# Designing an antibody Fv against CsbD

The target was CsbD, a bacterial general stress protein. The binding site was almost entirely helical, mixing nonpolar side chains with charged and polar ones.

Target sequence: MSNESKRAEGAAEELGGKIKKGIGQLIGNEQMEAEGAAKELKGEAKQEAAKAAERVKGAIEEATGAIKNRVGHLIDNEQMQAEGRARELKGEARQKANE

Starting Fv: VH: EVQLVESGGGLVQPGGSLRLSCAASGFTVSSYEMHWVRQAPGKGLEWVARIYPNLNTTRYADSVKGRFTISADTSKNTAYLQMNSLRAEDTAVYYCSRDSNSPYFYMDVWGQGTLVTVSS VL: DIQMTQSPSSLSASVGDRVTITCRASQDIIRYLAWYQQKPGKAPKLLIYSYSTLQSGVPSRFSGSRSGTDFTLTISSLQPEDFATYYCQQNNYEPWTFGQGTKVEIK

All structures and outcomes here were computed, and none was tested experimentally. Numbering runs sequentially along each chain. Binder residues are marked heavy or light, and unmarked residues belong to the target.

The site included a nonpolar stretch (L15, I19, A66, I67, L74, I75), the polar group N69, R70 and H73, and an edge bearing R85 and E88. Each design was made from, and compared with, the best so far, called the parent sequence.

## Heavy Y32A/F105D

Heavy Y32 had no steady target contact, while heavy F105 lay against N69, R70 and H73. Computationally, this design bound far less favorably than the parent sequence, and no reliable pose emerged. Burying a charge in place of a ring may have been costly, although heavy Y32A could also have contributed.

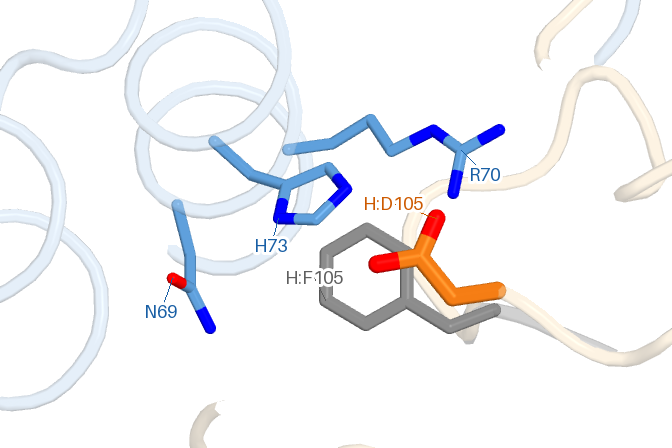
Heavy F105D overlaid on the parent pose near N69, R70 and H73, with the old side chain gray, the new one orange and target residues blue. In every panel, a dashed line is a polar contact in that particular model; the discussion ignores those that don't recur across predictions.

## Heavy Y52F/N101S and light Y32K/E94L

Heavy Y52 touched L74, and heavy N101 touched L15 and hydrogen-bonded to R70. Light Y32 packed against and hydrogen-bonded to E88, and light E94 touched H73. The combination was predicted to roughly match the parent sequence. Heavy F52 added E14, heavy S101 shifted to K18, light K32 formed a salt bridge with E88, and light L94 stayed on H73. Gains and losses may have cancelled.

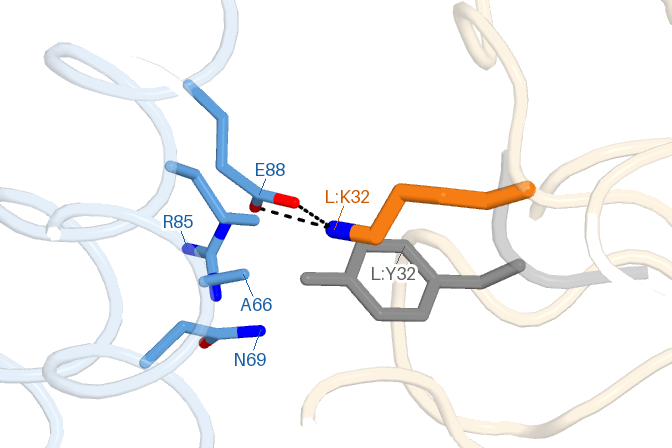
Light Y32K with A66, N69, R85 and E88.

## Heavy L55I and light Y32H

Heavy L55 rested on R7 and I75, and light Y32 on E88. The predicted consequence was largely preserved binding. Heavy I55 traded R7 for A8, while light H32 kept both the packing and the hydrogen bond with E88, so the chemistry changed little.

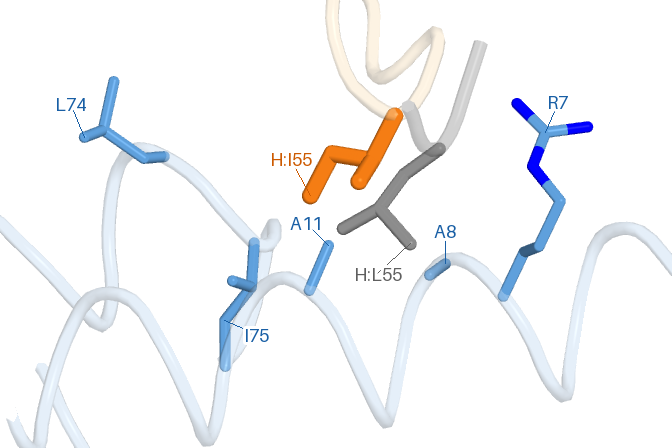
Heavy L55I with R7, A8, A11, L74 and I75.

## Heavy T58N

Heavy T58 only grazed D76. The mutation seemed to leave predicted affinity intact. Asparagine was just as peripheral, which probably explained the indifference.

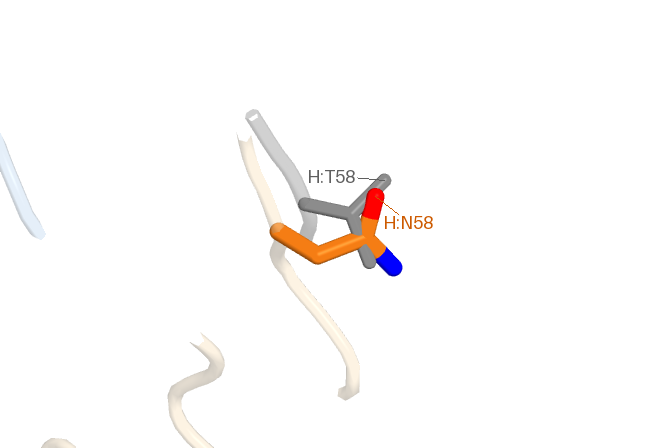
Heavy T58N, with no target residue near enough to draw.

## Heavy Y32L and light Y32N

Heavy Y32 had no lasting partner, whereas light Y32 engaged E88. This pair worsened modelled binding. Heavy L32 remained uninvolved. Light N32 kept the hydrogen bond to E88 but lost the packing, and light N92 lost its hydrogen bonds to N69 and R85. A small amide may have covered this edge poorly, though neither mutation was tested alone.

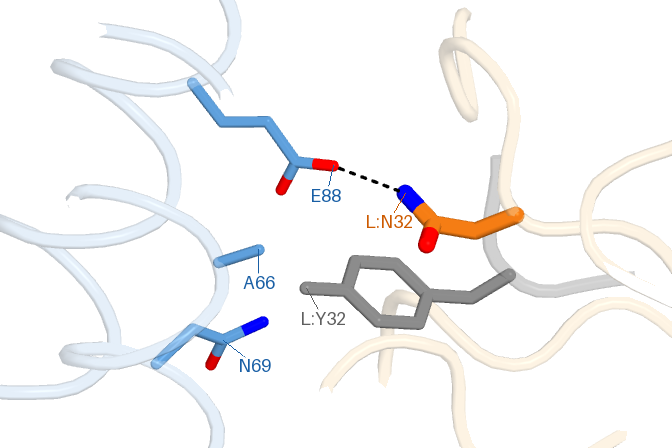
Light Y32N with A66, N69 and E88.

## Heavy E33D/Y104F and light R31Y/W96D

Heavy E33 hydrogen-bonded to H73 and touched L74, and heavy Y104 brushed A66 and E88. Light R31 paired with E62, and light W96 packed against H73. The model suggested that these mutations severely hindered recognition, leaving no trustworthy pose. Disturbing two partners of H73 while removing a salt bridge was a plausible cause.

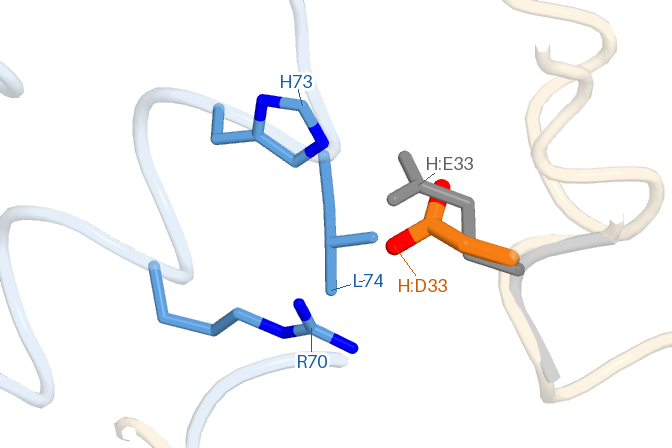
Heavy E33D overlaid on the parent pose near R70, H73 and L74.

## Heavy F105P

The heavy F105 ring spanned N69, R70 and H73. Computationally, the proline design bound more favorably, and it became the parent sequence. Heavy P105 touched only R70, but other contacts appeared: a salt bridge from heavy E33 to R70, and hydrogen bonds from heavy N54 to E14 and light E94 to H73. The ring was evidently dispensable, and proline may have stiffened CDR-H3 while keeping the position uncharged.

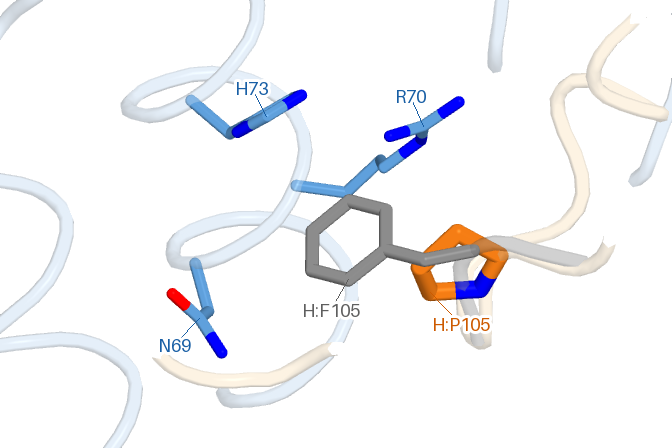
Heavy F105P with N69, R70 and H73.

## Heavy Y104K

Heavy Y104 lay against A66. The lysine design was predicted to underperform the parent sequence. Heavy K104 found no stable contact, and heavy N54 lost its bond to E14, although light R31 gained a salt bridge with E88. A flexible, charged side chain probably covered the small nonpolar A66 less well than a ring.

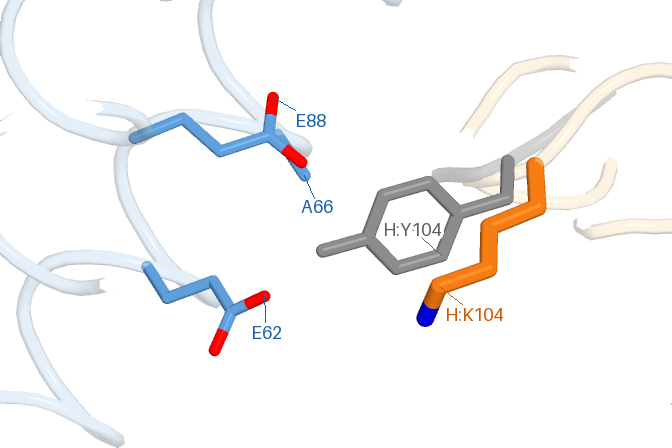
Heavy Y104K with E62, A66 and E88.

## Heavy T57W

Heavy T57 hydrogen-bonded to the L74 backbone and packed against I75. The computed consequence was greatly weakened binding. No dependable pose remained, probably because tryptophan was too bulky so close to the target backbone.

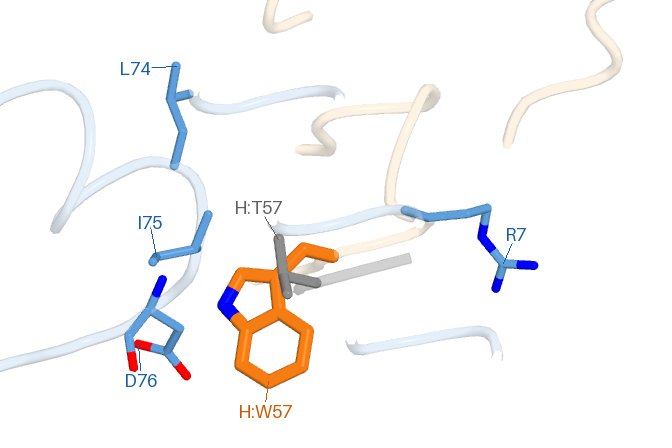
Heavy T57W with R7, L74, I75 and D76.

## Heavy R59G

Heavy R59 formed a salt bridge with D76. Glycine seemed to leave predicted affinity about the same, so the parent sequence was kept. The bridge vanished, along with hydrogen bonds elsewhere to H73 and E14. Exposed salt bridges often contribute little because water competes for both charges, which may have applied here.

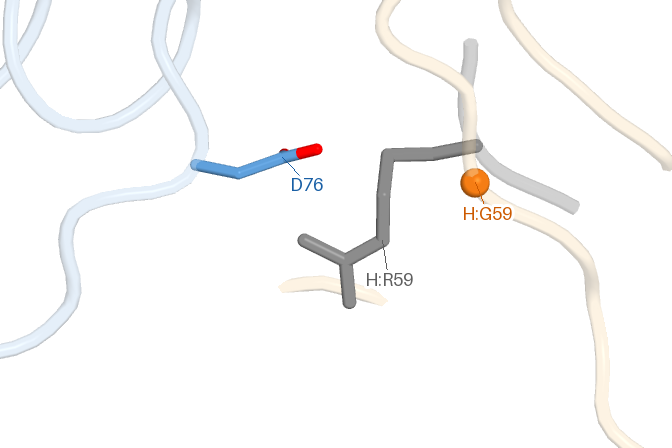
Heavy R59G with D76.

## Heavy T57V/P103V

Heavy T57 contacted the L74 backbone and I75, while heavy P103 sat among I19, I23, A66 and I67. Together, the valines improved modelled binding and were carried forward. Heavy V57 gave up the hydrogen bond and packed against I75 and D76, and heavy V103 retained I19, A66 and I67. Compact nonpolar side chains plausibly suited both spots, but the contacts did not clearly explain the gain or which mutation supplied it.

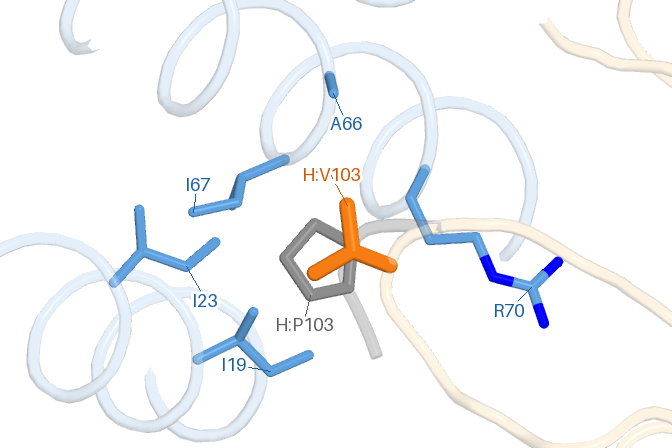
Heavy P103V with I19, I23, A66, I67 and R70.

## Heavy Y52W/L55M/V57I and light Y32F

Heavy Y52 touched L74, heavy L55 skimmed L74 and I75, and heavy V57 met I75 and D76. Light Y32 hydrogen-bonded to N69 and E88. The model suggested sharply poorer recognition, with no credible pose. Added bulk may have crowded CDR-H2, and phenylalanine could not make the tyrosine's hydrogen bonds, but these effects were not separated.

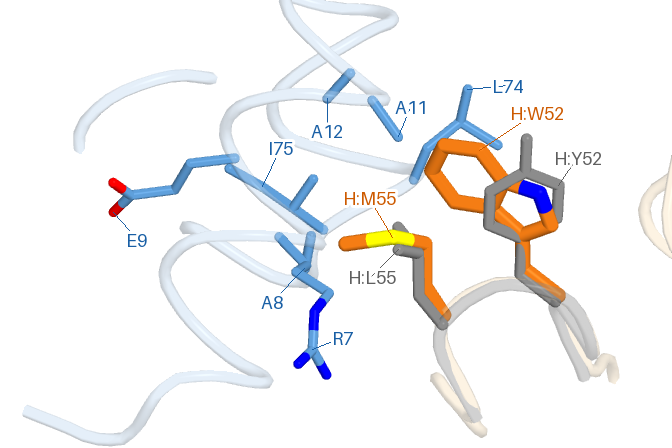
Heavy Y52W/L55M overlaid on the parent pose near R7, A11, L74 and I75.

## Heavy D99E

Heavy D99 formed a salt bridge with R70. Computationally, the glutamate design bound much less favorably. Yet heavy E99 kept the bridge and added a hydrogen bond to H73, so the contacts did not explain the loss. The extra methylene may have strained a tight arrangement.

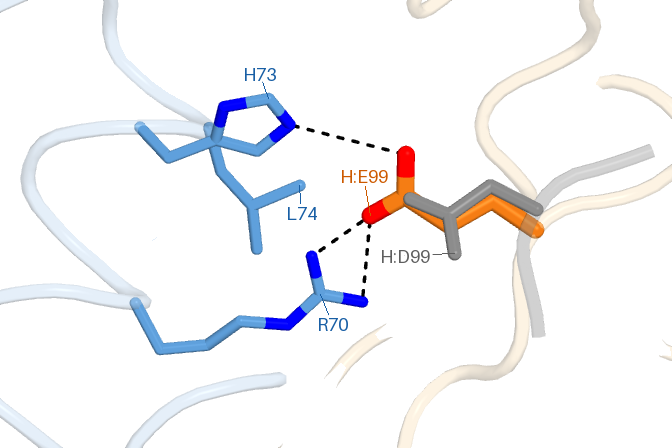
Heavy D99E with R70, H73 and L74.

## Heavy Y52N/N101L and light Y32W/Y51A

Heavy Y52 rested on L74, and heavy N101 lightly touched R70 and L74. Light Y32 bonded to N69 and E88, while light Y51 had no steady contact. This design was predicted to outperform the parent sequence and replaced it. Heavy N52 hydrogen-bonded to E14, and heavy L101 packed against L15 and L74. Light W32 spread across A66, N69, R70 and E88 while hydrogen-bonding to E88, and light A51 stayed uninvolved. Broader packing probably helped, though this design alone could not apportion credit.

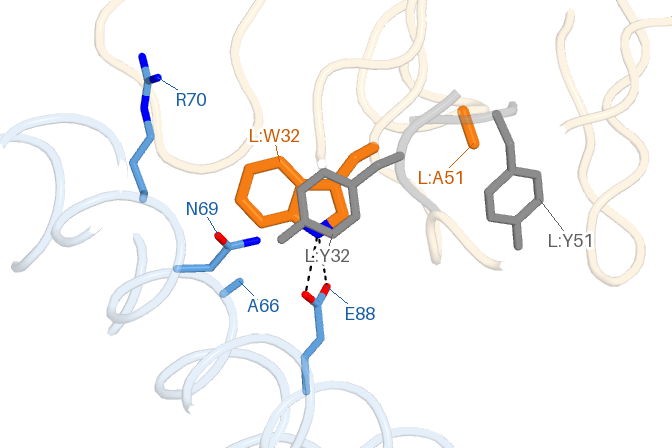
Light Y32W/Y51A with A66, N69, R70 and E88.

## Heavy R50N

Heavy R50 packed against H73 and hydrogen-bonded to both its backbone and side chain. The predicted consequence was drastically weakened binding, without a convincing pose. Asparagine was probably too short to reproduce that grip.

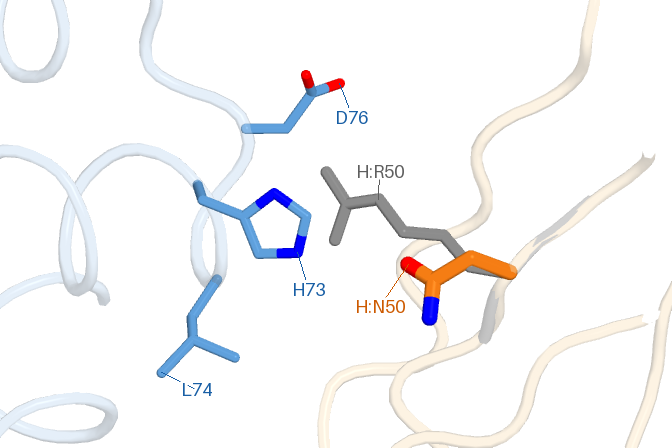
Heavy R50N overlaid on the parent pose near H73, L74 and D76.

## Light W32H

Light W32 covered A66, N69, R70 and E88. Histidine seemed to diminish predicted affinity greatly. Light H32 held only E88, and heavy V103, heavy Y104 and light N92 each lost a contact. Histidine had earlier stood in for tyrosine, so this single mutation suggested that tryptophan's broader packing mattered beyond the E88 hydrogen bond.

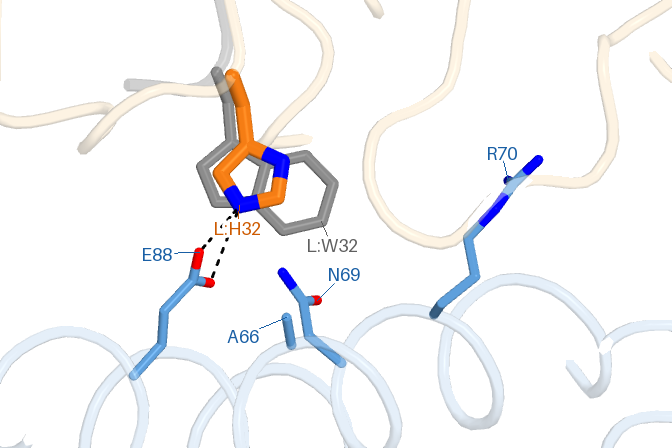
Light W32H with A66, N69, R70 and E88.

## The best design and what CsbD favored

The best design carried heavy Y52N/T57V/N101L/P103V/F105P and light Y32W/Y51A. It had a confidently modelled interface and was predicted to bind far better than the starting Fv.

Final Fv: VH: EVQLVESGGGLVQPGGSLRLSCAASGFTVSSYEMHWVRQAPGKGLEWVARINPNLNVTRYADSVKGRFTISADTSKNTAYLQMNSLRAEDTAVYYCSRDSLSVYPYMDVWGQGTLVTVSS VL: DIQMTQSPSSLSASVGDRVTITCRASQDIIRWLAWYQQKPGKAPKLLIYSASTLQSGVPSRFSGSRSGTDFTLTISSLQPEDFATYYCQQNNYEPWTFGQGTKVEIK

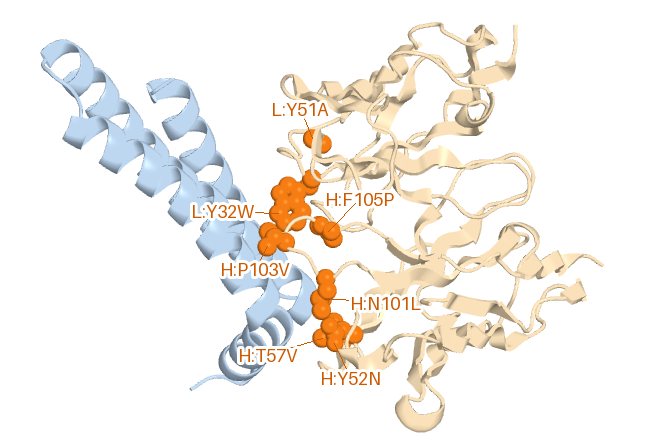
The final complex, with the target pale blue, the binder pale orange and mutated side chains as orange spheres.

The predictions favored a long arginine at heavy 50 to hold H73, a short aspartate at heavy 99 for R70, and a broad tryptophan at light 32 reaching from A66 to E88. They also favored proline at heavy 105 against R70 and tyrosine at heavy 104 over A66. Aliphatic residues at heavy 57, 101 and 103 appeared to suit I75, L15/L74 and I19/A66/I67, respectively, although those mutations were only tested in combinations. Heavy 58 and 59 tolerated the changes tried.

The predictions argued against bulk at heavy 57, lysine at heavy 104, lengthening heavy D99, and shrinking heavy R50 or light W32. Less certainly, they disfavored aspartate at heavy 105 or light 96. Around R70 and H73, the fit of a side chain seemed to matter more than how many contacts it made.